# Shaping a nanobody against V-type ATP synthase subunit F

The target is subunit F of the V-type ATP synthase from a Methanomicrobiales archaeon. Its site combines a partly hydrophobic helix with a strand bearing basic side chains.

Target sequence: MKMAVLGDEDLVWGMMLAGIRKARITKGPDDTREALNEWLRSPEIGVILLAGYAADQVRPFLSTVRKSRRLYPLIIEIRDESRRESNQSDPVGSERMGGTHGEGSHG

Starting nanobody: QVQLVESGGGLVQAGGSLRLSCAASESIFNILSLGWFRQAPGPEREFVATISSSGRNRYYRNSVKGRFTISRDNAKNTVYLQMNNMKPEDTAVYYCAALAEDESSGYDIKIYWGQGTQVTVSS

Folding the sequences together gives this model.
């Protein structure tokens, strides 16, 4: 039985360095639902670690899953200390303001 | 074969600057994030900086913020670490790393590591 992680780059880096081998960086609510649906069908996955902001974006979907009486996988929400806002407000591909808001707030 | 190739390491005086480069081979498919990690004498490799594939998110270890800048050139599959105002505490082997999806196994992400480049800051 394996663990999987779904969230932003920071969470995925941290969890994969800690040994989790199944991971996905979500691109938005549709992508989050797609990944969860796939992993819900995977008999080898027992635990999904889900970034809190991503869980918030798909709350009705999670409510449906939790009411479905599944034993596996467990979906555990991981609180996002400083990243509840959308990351899409920054210019894509721009290198002009690196590090302005990523200042180690989660550590 | 999938490779990350670092360059730019070496010896620098305290207060000086170095720029590290890391080129990812074109065979690394669907790169999601790139970053730099370092290992001083001791048990663990520590985070230095990461940048998302889109370039939208850049994260830095607190001790390097304001001194180091991560950037990337998508056309060259290359990530850079500009290290300014270097201190002896920055002495370490610096590793480039990438998170990339393995398309054949769905959402199976792999970590790809470079071989490391030594950075030494003399006082």
């Amino acid at each position: 039985m394996k663990m999987a992680v779904l969230g932003d780059e920071d969470l995925v880096w941290g969890m994969m360095l800690a040994g989790i081998r199944k991971a996905r960086i979500t691109k938005g609510p549709d992508d989050t639902r797609e990944a969860l649906n796939e992993w819900l069908r995977s008999p080898e996955i027992g635990v999904i670690l889900l970034a809190g902001y991503a869980a918030d974006q798909v709350r009705p979907f999670l409510s449906t899953v939790r009411k479905s009486r599944r034993l596996y996988p467990l979906i555990i929400e991981i609180r996002d200390e400083s990243r509840r806002e959308s990351n899409q407000s920054d210019p894509v591909g721009s290198e002009r303001m690196g590090g302005t808001h990523g200042e180690g707030s989660h550590g | 074969q999938v490779q990350l190739v670092e360059s730019g390491g070496g010896l620098v005086q305290a207060g000086g600057s170095l720029r590290l480069s890391c080129a990812a081979s074109e065979s690394i498919f669907n790169i999601l994030s790139l970053g730099w990690f370092r290992q001083a004498p001791g048990p663990e490799r520590e985070f230095v900086a990461t940048i998302s594939s889109s370039g939208r998110n850049r994260y830095y270890r607190n001790s390097v913020k304001g001194r180091f800048t991560i950037s990337r050139d998508n056309a060259k599959n290359t990530v850079y670490l500009q290290m300014n105002n270097m201190k002896p505490e920055d002495t370490a082997v610096y590793y480039c790393a990438a998170l990339a999806e393995d398309e054949s196994s769905g959402y199976d992400i792999k970590i790809y590591w470079g071989q490391g480049t030594q950075v030494t800051v003399s006082s």

Numbering is sequential along each chain, with no antibody scheme applied. Initially, binder S33, F37, T50, A97, L99 and I111 surround W13 on the target helix, while binder L32, Y107 and I109 meet the strand from A23 to I25.

All structures and changes in binding described here are computed, and none has been checked by experiment. Each mutant is made from the best design so far and compared with it.

## The helix face and its rim

Problem: What does L99V in CDR3 do?

Solution: It is predicted to be strongly deleterious, and L99 stays. Leucine rests against target W13, whereas the mutant cannot be placed reliably. The shorter, beta-branched valine may fill this space poorly.

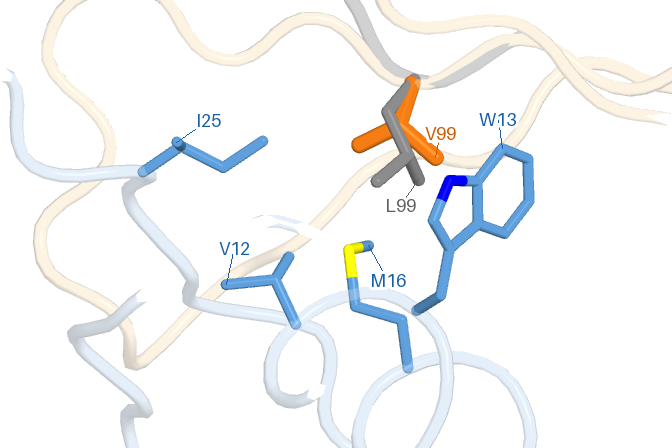
L99V overlaid on the earlier pose near target V12, W13, M16 and I25, with the old side chain gray, the new one orange and target residues blue. Throughout, dashed lines are the polar contacts of just the one model drawn; the text goes by what most predictions agree on, which may be fewer bonds.

Problem: How does L32Y in CDR1 fare?

Solution: The calculation strongly favors it, making it the best design so far. Tyrosine keeps leucine's contact with target I25 and reaches K27, adding packing and a hydrogen bond that leucine's side chain cannot offer. The nanobody also shifts, bringing binder D108 against target K22 and pairing the backbones of binder I109 and target A23.

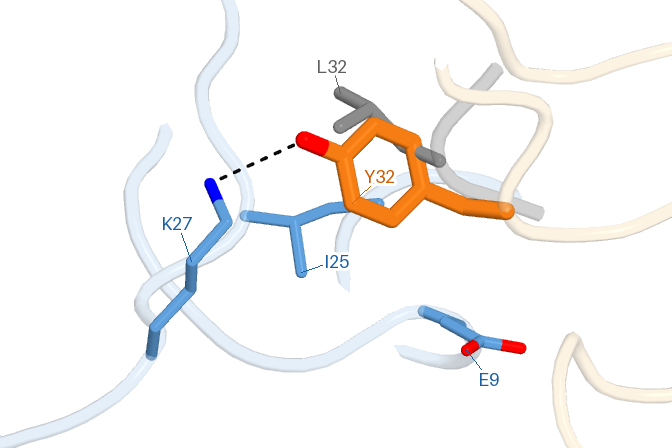
L32Y beside target E9, I25 and K27.

Problem: What follows from S52T in CDR2?

Solution: It is strongly disfavored by the calculation and is dropped. Serine only grazes target E9, and the mutant has no dependable pose. The extra methyl may crowd the loop, but the contacts do not explain so large a loss.

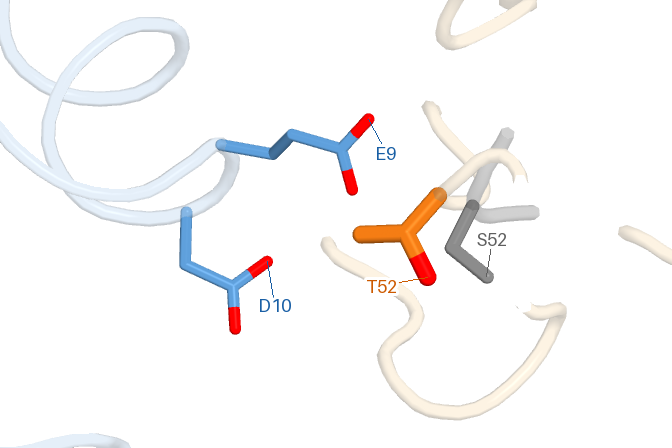
S52T near target E9 and D10.

Problem: What happens when Y32G accompanies R56N?

Solution: The pair is predicted to be deleterious and is discarded. Glycine gives up tyrosine's contacts with target I25 and K27, N56 loses a faint touch on target G102, and the pose moves. The missing ring is the likelier cause, though it is not tested alone.

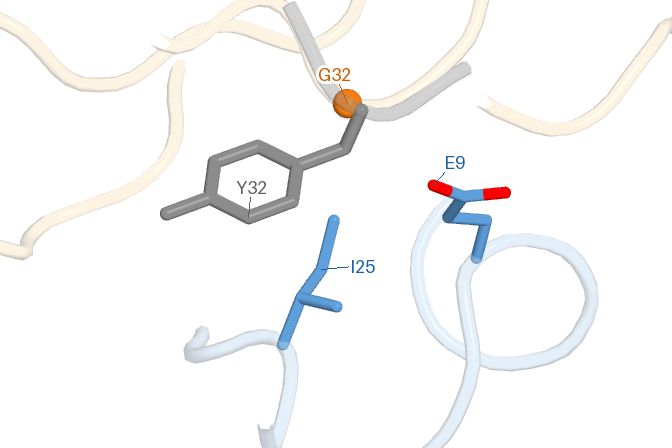
Y32G near target E9 and I25, with the old binder overlaid on the new pose.

Problem: How do R56D and L99M perform together?

Solution: The calculation strongly disfavors them, and neither is kept. Binder R56 skims target G102 and L99 lies against target V12 and W13, but the mutant yields no reliable complex. Flexible methionine may fit less well, or the charge reversal may interfere.

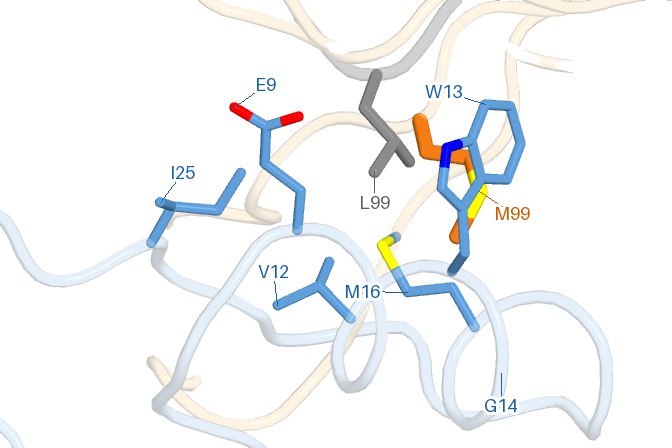
L99M overlaid on the earlier pose near target V12, W13 and M16.

## The strand and the flanking loops

Problem: What is the effect of Y107K with I109V?

Solution: This mutant is predicted to be beneficial and becomes the best design so far. Lysine retains tyrosine's packing against target R24 and adds salt bridges to target D31 and E34, plausibly suiting this acidic patch. Valine keeps the backbone bond to target A23 but loses contact with M16, R24 and I25. Binder Y32 also loses its hydrogen bond to target K27. Neither substitution can be credited separately.

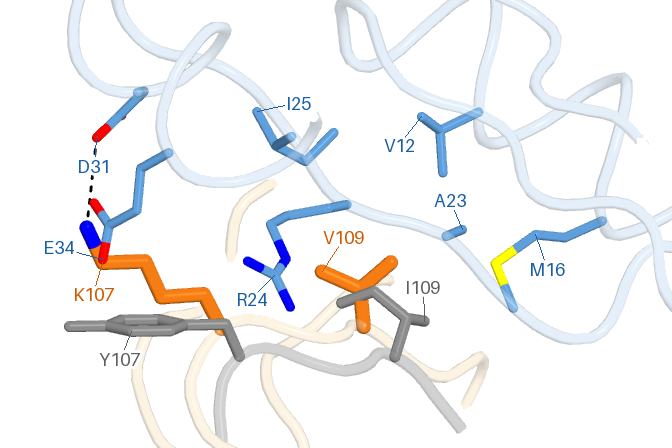
Y107K and I109V among target A23, R24, D31 and E34.

Problem: Does D108E make a difference?

Solution: It is predicted to be neutral, so D108 remains. Aspartate forms salt bridges with target K22 and R24. In a shifted pose, the longer glutamate keeps the K22 bridge, leans on R24 and lies near the like charge of target E38, apparently gaining nothing overall.

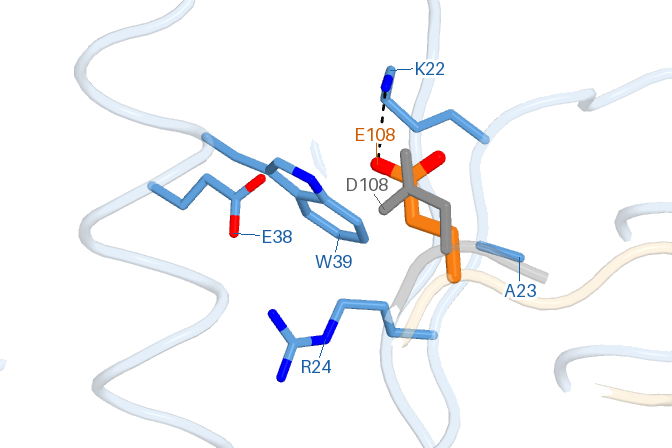
D108E beside target K22, R24 and E38.

Problem: What comes of combining N57R and V109T?

Solution: The calculation disfavors the combination, which is set aside. Binder N57 has no stable contact, while arginine reaches target D8 as the pose shifts. Threonine preserves valine's contacts with target A23, so those do not explain the loss. Its hydroxyl may be costly in nonpolar surroundings.

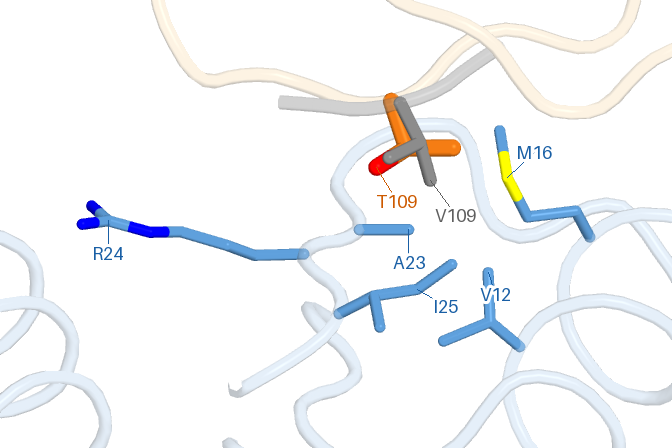
V109T near target M16, A23 and I25.

Problem: How does Y32L fare alongside S53G?

Solution: The predicted effect is neutral, and neither is adopted. Leucine holds target I25 but not K27, glycine loses a marginal contact with target E9, and binder V109 gains target M16. Tyrosine may be dispensable here because its K27 hydrogen bond is already absent.

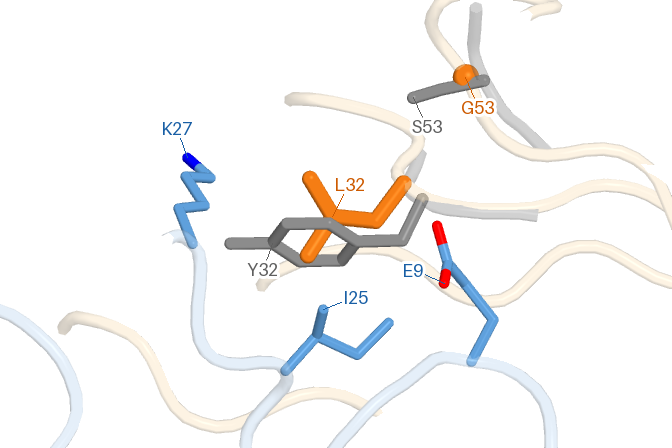
Y32L and S53G with target E9, I25 and K27.

Problem: What do S53T and R58S change?

Solution: The calculation shows no clear preference, so the design stands. Binder S53 brushes target E9, and R58 brushes target G98 and G99. Neither replacement holds a contact in the shifted pose, suggesting that these light touches contribute little.

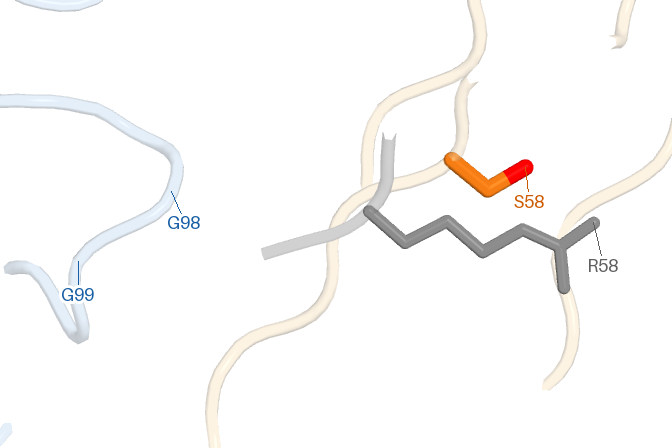
R58S near target G98 and G99.

## The hydrophobic center and CDR2

Problem: What results from S53F with L99Y?

Solution: The pair is predicted to be highly deleterious and is rejected. Leucine's fit against target V12 and W13 and serine's slight contact with target E9 give way to an uncertain pose. Either aromatic ring could be too bulky.

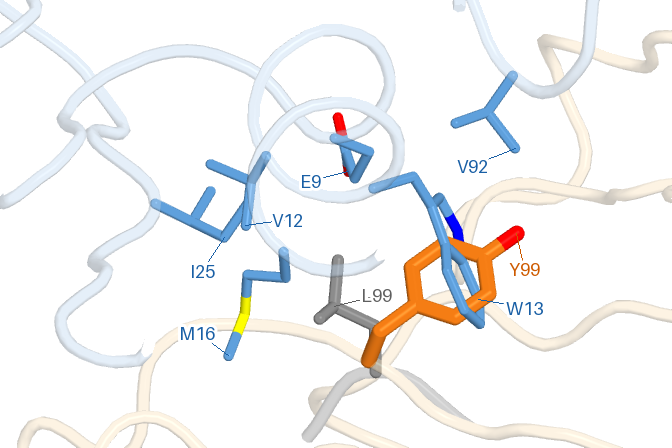
L99Y overlaid on the earlier pose near target V12, W13 and I25.

Problem: How does the interface respond to S53K and V109W?

Solution: The calculation heavily disfavors this mutant, and it is dropped. Valine sits against target A23 and serine near target E9, but their replacements cannot be located with confidence. Tryptophan might force the paired backbones apart, although lysine could also contribute.

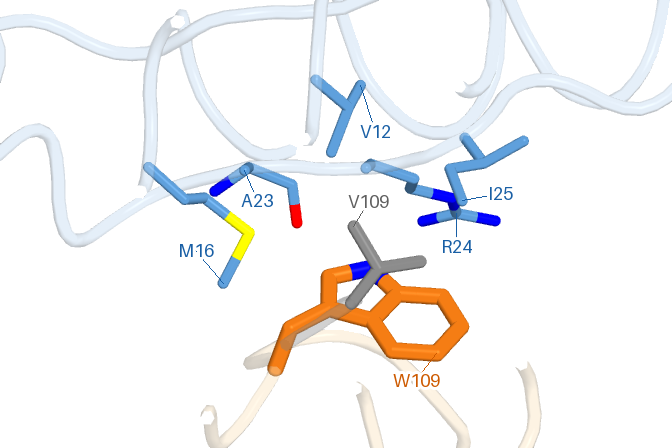
V109W among target M16, A23, R24 and I25.

Problem: What about S52G together with L99F?

Solution: A large deleterious effect is predicted, and neither is retained. No trustworthy pose replaces the one with S52 near target E9 and L99 against target V12 and W13. Given the other substitutions at binder position 99, a poorly fitting phenylalanine is the main suspect.

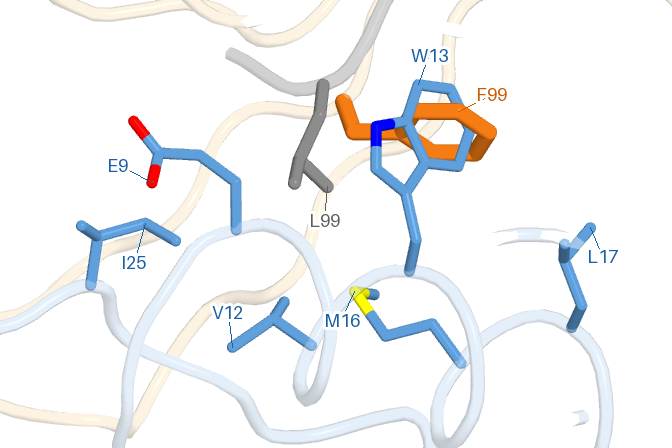
L99F overlaid on the earlier pose near target V12, W13 and M16.

Problem: What does N57T do alone?

Solution: It is predicted to be neutral and is not carried forward. Neither short polar side chain engages the target consistently, so there seems little to gain or lose.

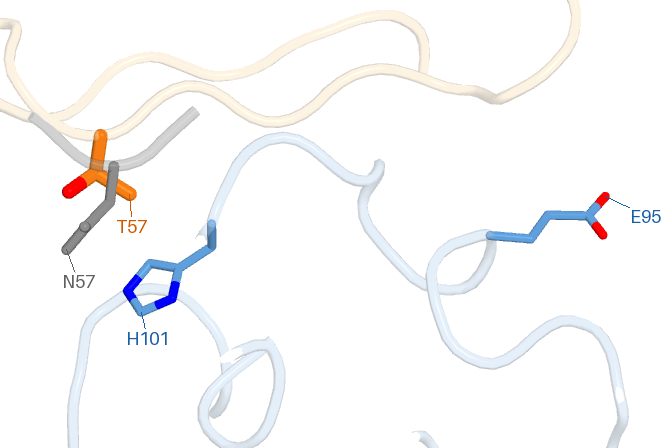
N57T with target E95 and H101.

Problem: How do S52G and A98E fare?

Solution: They are computed to be neutral, leaving the best design so far unchanged. The pose moves and glycine loses serine's faint contact with target E9, while residue 98 only grazes target W13 in either form. This tolerance of S52G further implicates L99F in the earlier pair.

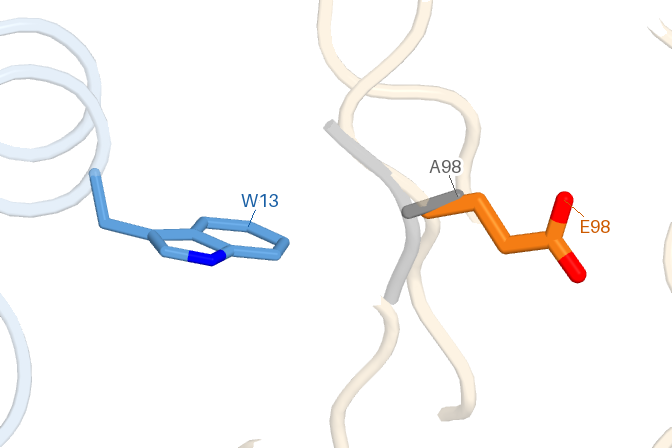
A98E beside target W13.

## Along the helix from E9 to L17

Problem: What happens with N57R and I111L?

Solution: The calculation favors this mutant, which becomes the best design so far. Unlike the unengaged asparagine, arginine forms salt bridges with target E9 and D10. Leucine covers target W13, M16 and L17, as isoleucine does. As the pose shifts, binder Y32 regains its hydrogen bond to target K27, and binder S33 trades a hydrogen bond to target W13 for a backbone one to E9. Charge pairing plausibly helps, but N57R is disfavored alongside V109T, so arginine alone cannot take the credit.

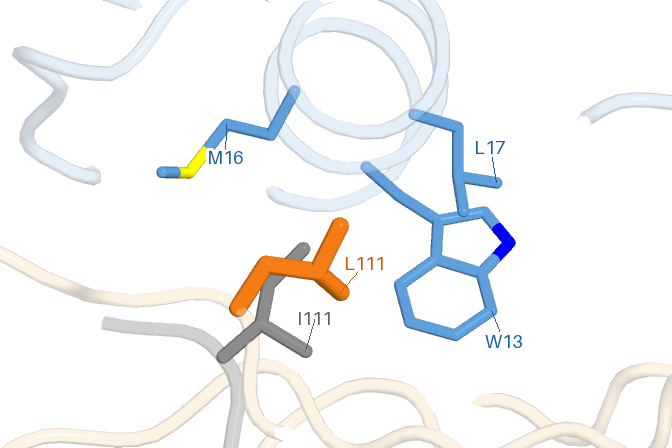
I111L against target W13, M16 and L17.

Problem: What do Y32L and S53T do in this setting?

Solution: They are predicted to be deleterious and are not kept. Leucine retains target I25 but loses the E9 packing and K27 hydrogen bond. Threonine loses the hydrogen bonds that S53 now makes to target E9, and binder S33 loses its own as the pose changes. Both substitutions appear in earlier neutral pairs, suggesting that their cost depends on this polar network being present.

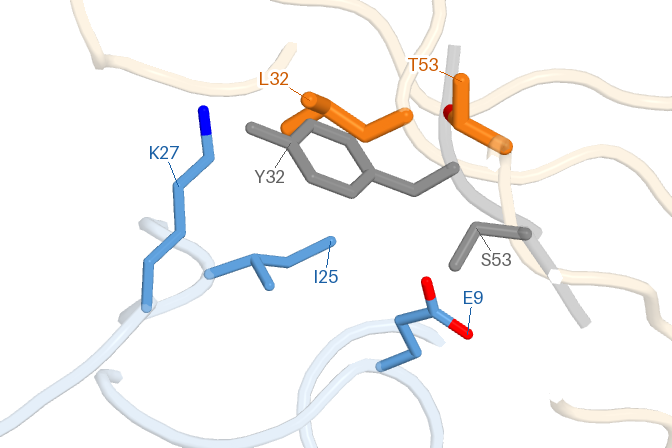
Y32L and S53T near target E9, I25 and K27.

## The whole interface

The best design overall carries L32Y, N57R, Y107K, I109V and I111L. It has a confidently modelled interface and is strongly favored over the start.

Final nanobody: QVQLVESGGGLVQAGGSLRLSCAASESIFNIYSLGWFRQAPGPEREFVATISSSGRRRYYRNSVKGRFTISRDNAKNTVYLQMNNMKPEDTAVYYCAALAEDESSGKDVKLYWGQGTQVTVSS

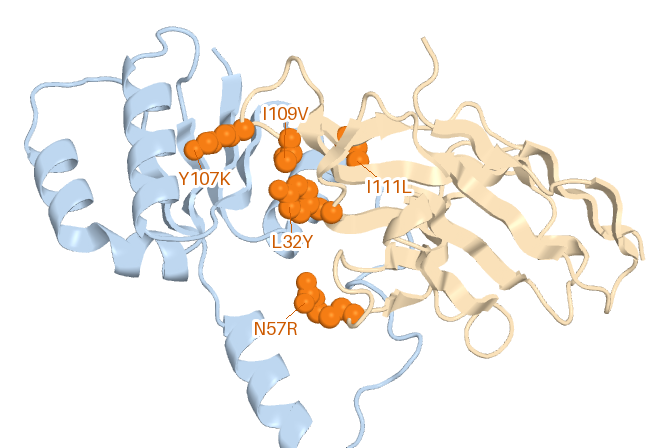
The final complex, with the target pale blue, the binder pale orange and side chains differing from the start as orange spheres.

The predictions favor hydrophobic cover for target V12, W13, M16 and L17, supplied by binder F37, L99, L111 and W113. Beside it, they favor a polar rim, with binder S33 and S53 hydrogen bonding to target E9, R57 pairing with target E9 and D10, and Y32 reaching target I25 and K27.

Along the strand, the preferred design has a modest aliphatic residue at binder 109, backbone-paired with target A23. An acid at 108 meets target K22 and R24, and lysine at 107 meets target E34.

The calculations argue against replacing binder L99 or putting threonine at 52. Less certainly, because the evidence comes from paired substitutions, they also disfavor glycine at 32 and threonine or tryptophan at 109.